# Refining an antibody Fv against an ABM domain-containing protein

The target is an ABM domain-containing protein, or possibly one domain of it. Its site combines a mostly hydrophobic strand surface with neighbouring helices and a loop that carry several charges.

Target sequence: MISIVTKWWHVEGRRDEAVAALKDLVEQVKKGEPDTYMYCLHTAVVDGSLPPPTRNEVIFVGAWKDRKAFDDHRDGKLFQDWLAQHLHLFVQNGGKLYVSAEFADRFTGFVRGEAIGTV

The binder is an antibody Fv with a heavy chain (HC) and a light chain (LC).

Starting sequences: VH: EVQLVQSGAEVKKPGASVKVSCKASGYTFLDHAIHWVRQAPGQGLEWIGGIDPDDGYTKYRQKFQGRVTMTADTSTSTVYMELSSLRSEDTAVYYCARLVNEGGWFTGTLFLDVWGQGTLVTVSS VL: DVQVTQSPSSLSASVGDRVTITCRSSQSLYNALRGNGLSWYLHKPGKAPQLLIYEASKRASGVPDRFSGSGSGTDFTLTISSLQPEDFATYYCMQTRYLPYTFGQGTKVEIK

A model of the two together, with the target as the first chain:
Amino acid sequence: MISIVTKWWHVEGRRDEAVAALKDLVEQVKKGEPDTYMYCLHTAVVDGSLPPPTRNEVIFVGAWKDRKAFDDHRDGKLFQDWLAQHLHLFVQNGGKLYVSAEFADRFTGFVRGEAIGTV
Amino acid sequence: EVQLVQSGAEVKKPGASVKVSCKASGYTFLDHAIHWVRQAPGQGLEWIGGIDPDDGYTKYRQKFQGRVTMTADTSTSTVYMELSSLRSEDTAVYYCARLVNEGGWFTGTLFLDVWGQGTLVTVSS
Amino acid sequence: DVQVTQSPSSLSASVGDRVTITCRSSQSLYNALRGNGLSWYLHKPGKAPQLLIYEASKRASGVPDRFSGSGSGTDFTLTISSLQPEDFATYYCMQTRYLPYTFGQGTKVEIK
């Protein structure tokens, strides 16, 4: 119902730590949030397209049952505790995560079950 | 000028219902939720709940769940709060207020920037 | 429910005084995406409440420079640097980090 694409930027030189922390987040969300339907993290692929990404971009694609499920994830203890612990691995703006967000409402499409279950 | 104008004072018996209106003007009605706050005599402010007029999404404080209903009429830019099964302790001034989500759903901070003038609801036998 | 406790409950002051009001939360109001979910309101008898400060320290549009907010996590302060005649009112803090949203009990600022 609610889909989002966000971009984050890890601190230069901290990629391996940021990726490890994000893998842990994904496992916690998968286990703890049954109303979070998609939670996928990507690093950028530099392929010559314009505008080019920076190498420290992290691209998040997520989907939730409804607005309540999204609000519960955003503000909940699971995500907020993880973020407070690892915020230093990511670019900040005024002590808050520096992030871009685009919300989307799916009007059509599909997801294959085996694709969702694999990294 | 952003304004929220509420309906007039009400006197009710215990067990009755009351429906208070809140008419918005001076901004795009669908862009902001409307929340309700009350103040009983000699008491502080108490949050009741809110409604997003764009999709009808509501949040209610647990103690009011089952007794409160909030609705929005986009054709008149008006939000309604109905409180049922009234008790004497529901005697209060009821305020509507515009919720601002500055920065959007992901990073926005929440606050009540414009308030209505208040509606006195008196519940007495 | 998150409790928010204001101090003092009331105070008497003269025009020109520096006034401080504190707001303490039973849980941290910090959100790493949204900032501190704490706002301050002024309420005069017979009038609608008025927003003063949001996100702990940001002054709302049209609010005079004498009003400032500070703090993070559990401890927050509203400061009025030089009290004016129109500032005699009851002040409330409100947290929006956790549902249900809750207000402090209020601080009444009276003329001495």

Numbering is sequential along each chain, and residues without an HC or LC label belong to the target. All structures and binding outcomes here are computer predictions, not measurements.

In the starting design, HC CDR2 surrounds the helix residue R67, while HC CDR3 reaches the strand residues I4, T6, A101 and F103. LC CDR1 lies against the helical stretch from R74 to L83 and the loop around L97. Each step mutates the reference, meaning the best design so far, and is compared with it.

## Step 1. HC F106->Y / LC L33->Y

Introducing these two tyrosines is predicted to be very harmful. In the reference, HC F106 nestles among I4, T6, F70, V99, A101 and F103, and LC L33 rests against F79, L83 and L97. Both mutations bring a hydroxyl to largely nonpolar surroundings, and the LC mutation adds considerable bulk. The variant cannot be placed reliably on the target, so this step alone cannot say which is at fault.

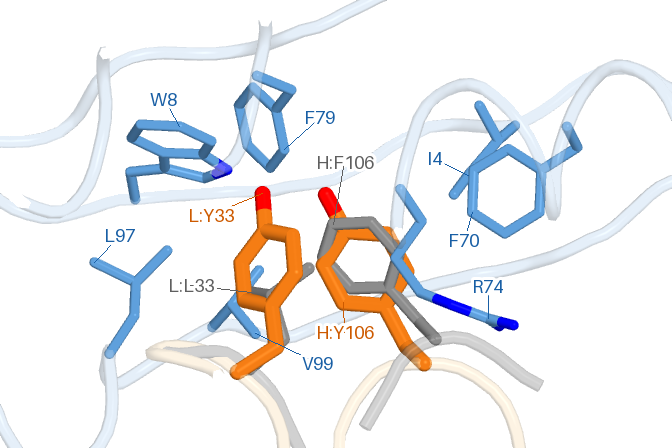
HC F106->Y / LC L33->Y near I4, F70, F79 and L97, with old side chains gray, new ones orange and target residues blue. Here and below, any dashes link polar atoms that lie close in one sampled model; the discussion ignores those that don't recur across predictions.

## Step 2. HC Y57->Q / LC G35->W

This pair is also predicted to be strongly harmful. HC Y57 ordinarily lies against R67, while LC G35 just grazes K96. Glutamine gives up an aromatic face, and tryptophan may not fit where glycine sits. Both explanations are tentative, because no dependable bound structure emerges.

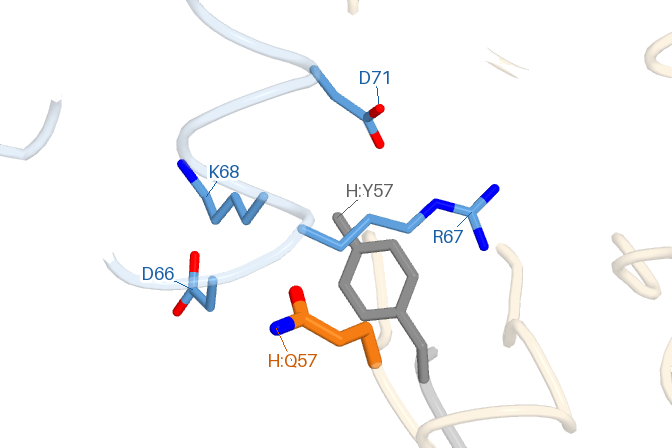
HC Y57->Q beside D66, R67, K68 and D71.

## Step 3. HC Y57->W / LC R34->L

The prediction for these mutations is severe harm. A larger ring replaces the tyrosine next to R67. In LC CDR1, leucine replaces an arginine that leans on R74, despite their like charges, and forms a salt bridge with D75. Leucine cannot make that bridge, which may contribute, but the variant's contacts are too uncertain to read. The starting design remains the reference.

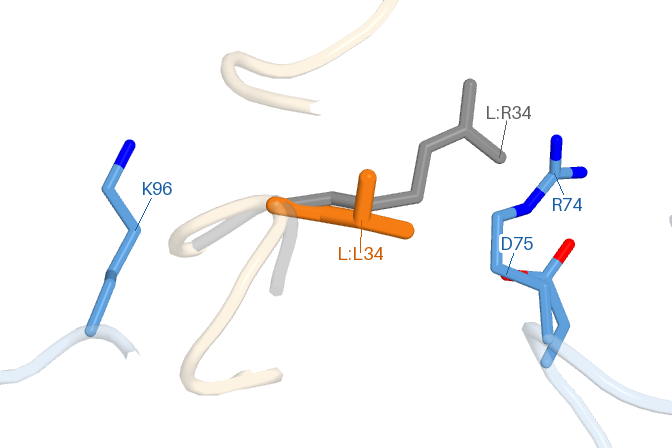
LC R34->L near R74, D75 and K96, with the variant overlaid on the earlier design's pose.

## Step 4. HC D54->S / HC F106->Y

Together these mutations are predicted to be helpful, and both enter the reference. HC position 54, in CDR2, has no stable target contact before or after. HC Y106 keeps the phenylalanine's neighbours: I4, T6, F70, V99, A101 and F103. These contacts do not explain the gain, but they show that tyrosine fits the pocket in the model. By inference, LC L33->Y is the likelier cause of the loss in step 1.

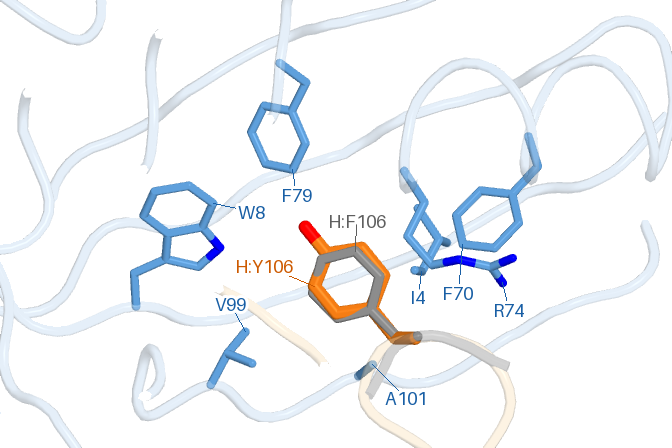
HC F106->Y among I4, W8, F70, V99 and A101.

## Step 5. HC Y57->N / LC R97->Q

Changing to two amide side chains is predicted to be harmful. By now HC Y57 lies along R67 and K68 and hydrogen-bonds to D71, and the shorter asparagine retains none of this. In LC CDR3, the arginine's hydrogen bond to the D75 backbone dwindles to a glancing contact. The salt bridge from HC D55 to R67 also disappears, so the cost may be spread over both chains.

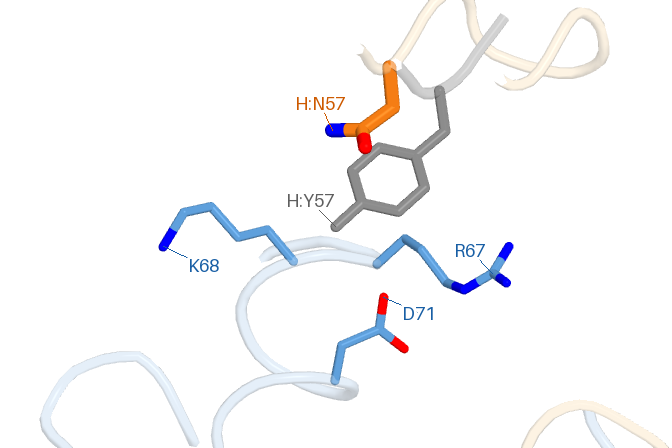
HC Y57->N alongside R67, K68 and D71.

## Step 6. LC G37->L / LC K58->N

This combination is predicted to be helpful and is carried forward. LC K58, in CDR2, holds a positive charge near K96, whereas asparagine is neutral and makes no lasting contact. Relief of repulsion is a plausible reason for the gain. LC position 37, in CDR1, stays off the target with either residue, although an indirect contribution cannot be excluded.

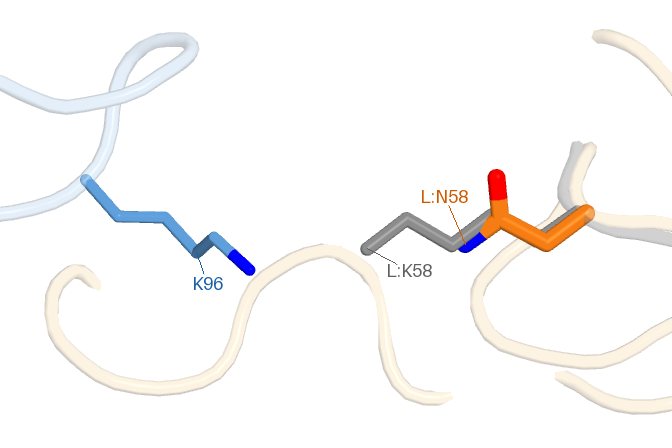
LC K58->N and the target's K96.

## Step 7. LC N36->Q / LC Y98->H

A helpful effect is predicted for this pair, which joins the reference. Neither position, in CDR1 and CDR3 respectively, engages the target steadily before or after. Nearby, however, LC L33 gains contact with R74. The mutations may act by adjusting how the loops settle, though their separate roles are unknown.

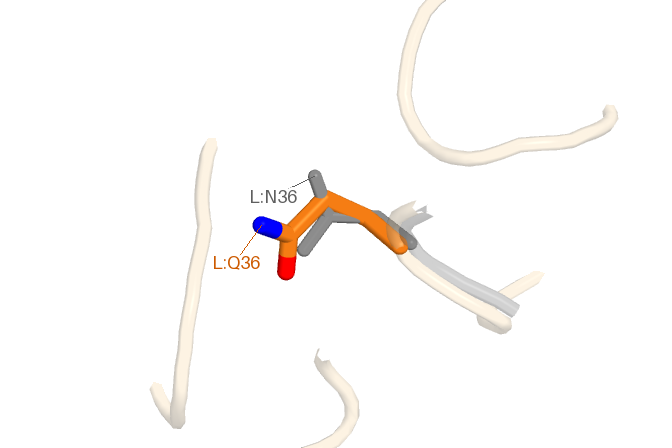
LC N36->Q, with no target residue close enough to be drawn.

## Step 8. HC Y106->F / LC N31->S

Restoring phenylalanine while shortening LC N31 is predicted to be harmful. The HC ring stays in its pocket, losing I4 and picking up R74 and F79. LC N31 hydrogen-bonds to D75 and Q80 and also rests against Q80, but serine keeps only the bond to Q80. LC L33 loses R74 as well. A thinner polar network could explain the result, as could the altered fit of the ring.

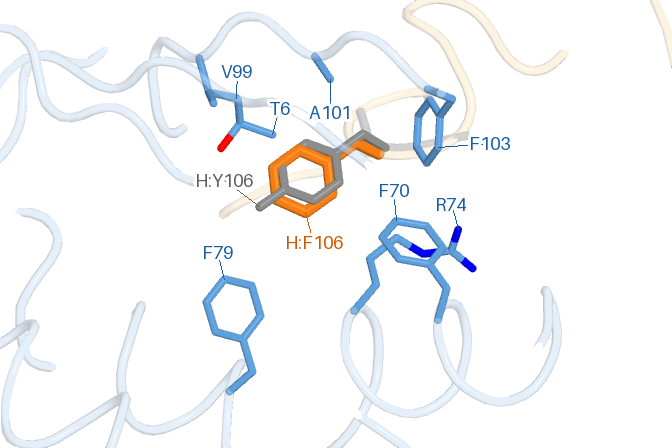
HC Y106->F among T6, F70, R74, F79 and F103.

## Step 9. HC W105->F / LC R34->A

These smaller side chains are predicted to be harmful. In HC CDR3, phenylalanine preserves the tryptophan's contacts with R67 and F103 and its backbone hydrogen bond to R74. LC R34, which no longer bridges to D75 in the reference, still lies against R74, whereas alanine only brushes R74 and K96. HC Y106 and HC G108 gain backbone hydrogen bonds to R74, but these apparently do not make up for the lost side-chain surface.

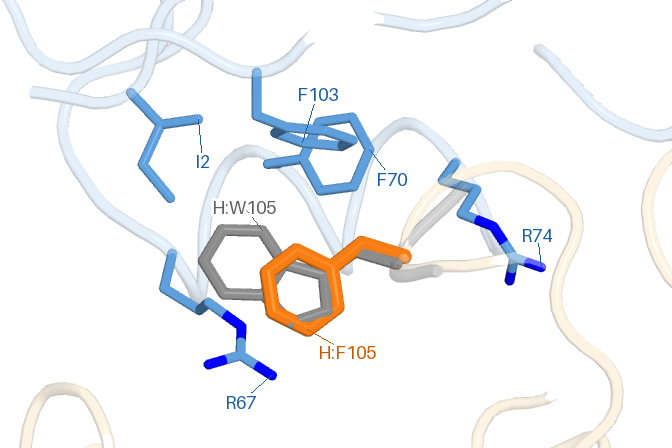
HC W105->F near I2, R67, F70, R74 and F103.

## Step 10. HC S54->G / LC N31->T

Here the mutations are predicted to be very harmful. Glycine removes only a faint contact with R67, though it may loosen the loop. Threonine still touches Q80 but lacks the asparagine's hydrogen bonds to D75 and Q80. The backbone bond from LC A32 to Q80 goes too, as does the packing of HC D52 against R67 and LC L33 against R74. New nonpolar contacts, HC W105 with I2 and LC A32 with L87, seem a poor exchange.

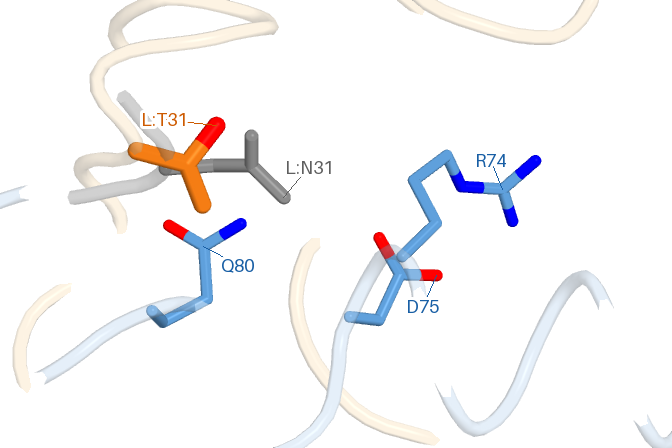
LC N31->T beside R74, D75 and Q80.

## Step 11. HC D55->Q / LC R97->K

This pair is predicted to be highly harmful. Neutral glutamine cannot keep the salt bridge from HC D55 to R67, and HC D52 also loses its close fit against that arginine. Lysine preserves the charge of LC R97 but not its hydrogen bond to the D75 backbone, suggesting that this bond depends on arginine's reach and shape.

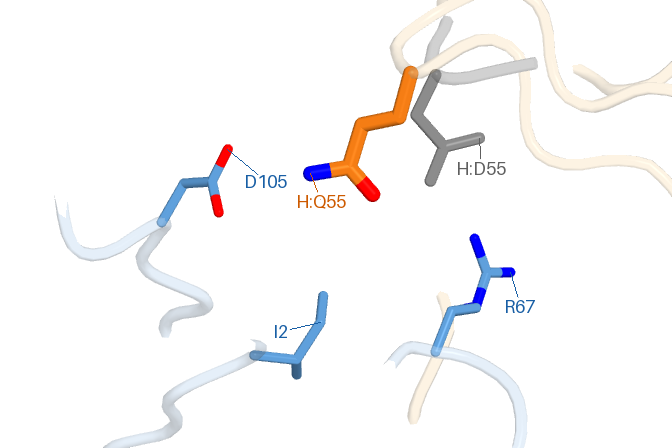
HC D55->Q with the target's I2, R67 and D105.

## Step 12. HC D52->A / LC R34->Y

A large harmful effect is predicted for these mutations. HC D52 sits against R67 and forms a salt bridge with it, while alanine hardly reaches it. Tyrosine maintains the contact of LC R34 with R74 and removes a like-charge pairing. The lost bridge is therefore the more evident explanation, although neither mutation is tested alone.

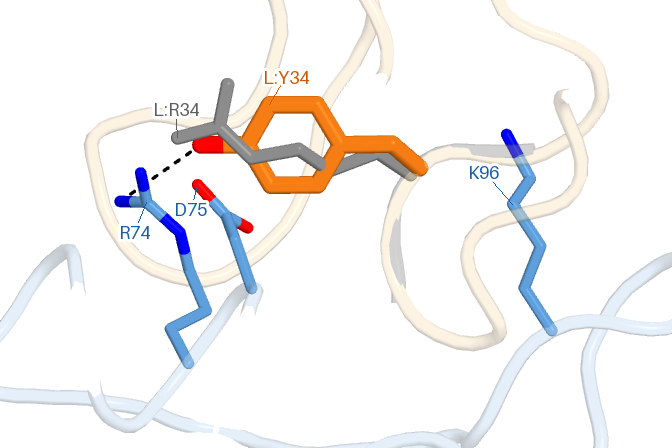
LC R34->Y near R74, D75 and K96.

## Step 13. LC L33->E / LC R34->W

Replacing these CDR1 neighbours is predicted to be severely harmful, and the variant has no trustworthy placement. In the reference, LC L33 is surrounded by R74, F79, L83 and L97, with LC R34 also against R74. Burying a carboxylate in this mostly hydrophobic patch is probably costly, and the adjacent tryptophan may add crowding.

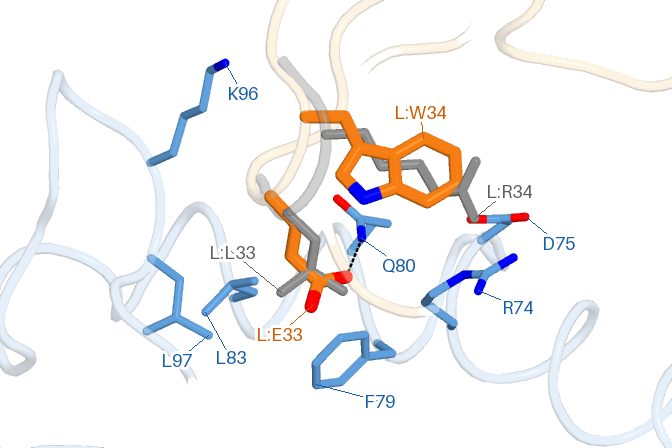
LC L33->E / LC R34->W with R74, D75, F79, L83 and L97.

## Step 14. HC S54->E / HC D55->F

These CDR2 mutations are predicted to be harmful. The serine's slight touch on R67 and the aspartate's salt bridge both vanish, and neither new side chain holds a target contact. HC D52 also fits less closely against R67, and HC Y57 loses its hydrogen bond to D71. An acid moved one position along appears unable to stand in for HC D55.

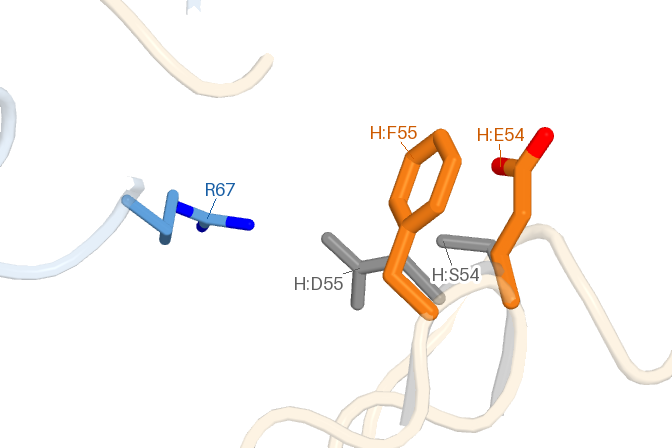
HC S54->E / HC D55->F near R67.

## Step 15. LC N31->S / LC R34->N

Shortening both side chains is predicted to be very harmful. As in step 8, serine bonds to Q80 but not D75. Asparagine leaves R74 and merely skims D75 and K96, and LC A32 loses its backbone bond to Q80. Added contacts of LC A32 with L87 and LC R97 with Q80 do not appear to compensate.

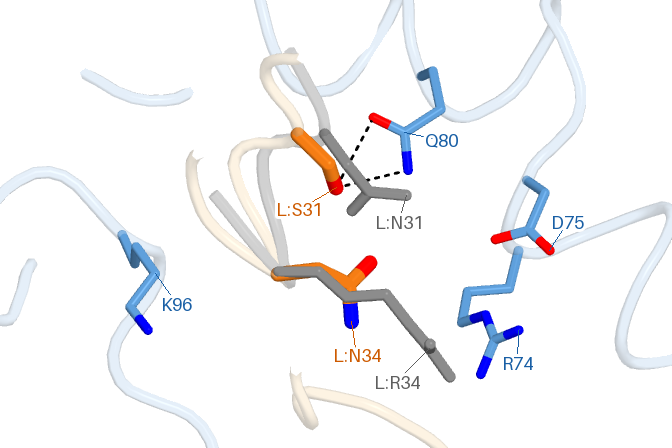
LC N31->S / LC R34->N beside R74, D75, Q80 and K96.

## Step 16. HC Y106->F / LC L33->F

The two phenylalanines are predicted to be harmful. Each keeps the contacts of the residue it replaces, with HC F106 adding R74 and LC F33 adding V99. Elsewhere, HC K59 loses a salt bridge with D71, and LC N31 loses its hold on Q80. The extra packing may come at the price of displacing polar partners.

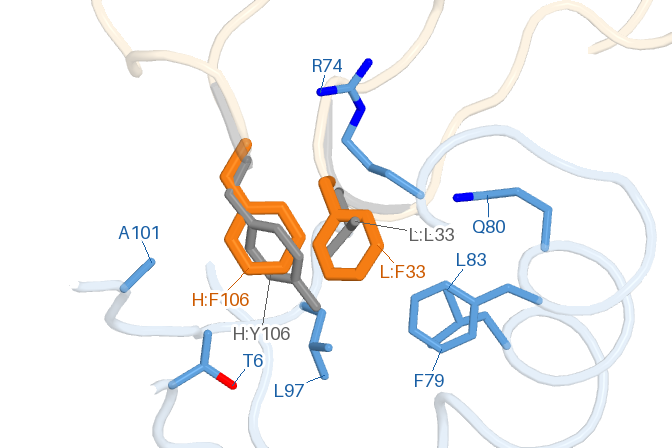
HC Y106->F / LC L33->F among T6, R74, F79, L83, L97 and A101.

## The resulting design

The best design is the reference established in step 7, which is predicted to bind far better than the start. It carries HC D54->S / HC F106->Y / LC N36->Q / LC G37->L / LC K58->N / LC Y98->H, and its interface is modelled with confidence.

Final sequences: VH: EVQLVQSGAEVKKPGASVKVSCKASGYTFLDHAIHWVRQAPGQGLEWIGGIDPSDGYTKYRQKFQGRVTMTADTSTSTVYMELSSLRSEDTAVYYCARLVNEGGWYTGTLFLDVWGQGTLVTVSS VL: DVQVTQSPSSLSASVGDRVTITCRSSQSLYNALRGQLLSWYLHKPGKAPQLLIYEASNRASGVPDRFSGSGSGTDFTLTISSLQPEDFATYYCMQTRHLPYTFGQGTKVEIK

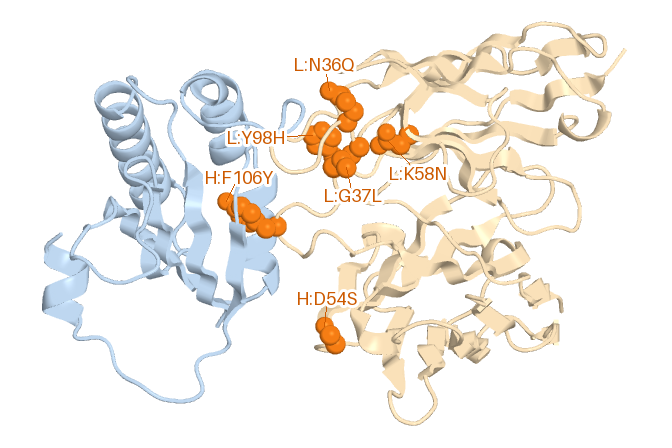
The whole final complex, with the target pale blue, the binder pale orange and side chains that differ from the start as orange spheres.

## What this target wants from a binder

The predictions favor hydrophobic anchors bordered by well-placed polar groups. HC Y106 fills the pocket between the strands and F70, HC W105 covers R67 and F103, and LC L33 fits against R74, F79, L83 and L97.

Around these anchors, the acids HC D52 and HC D55 pair with R67, while HC Y57 and HC K59 engage D71. LC N31 links D75 and Q80, LC R34 lies along R74, and LC E55 pairs with K96. Backbone hydrogen bonds complete the interface: LC Y30 reaches the main chain of G95, LC R97 reaches that of D75, and the LC A32 backbone meets Q80 and L97.

The favored changes preserve this core and mostly fall at its edges, including a neutral residue at LC position 58 near K96. The predictions argue against removing the acids that hold R67, replacing HC Y57, LC N31, LC R34 or LC R97, and putting a charged or aromatic residue at LC position 33. Because the mutations come in pairs, each of these single-position preferences remains an inference.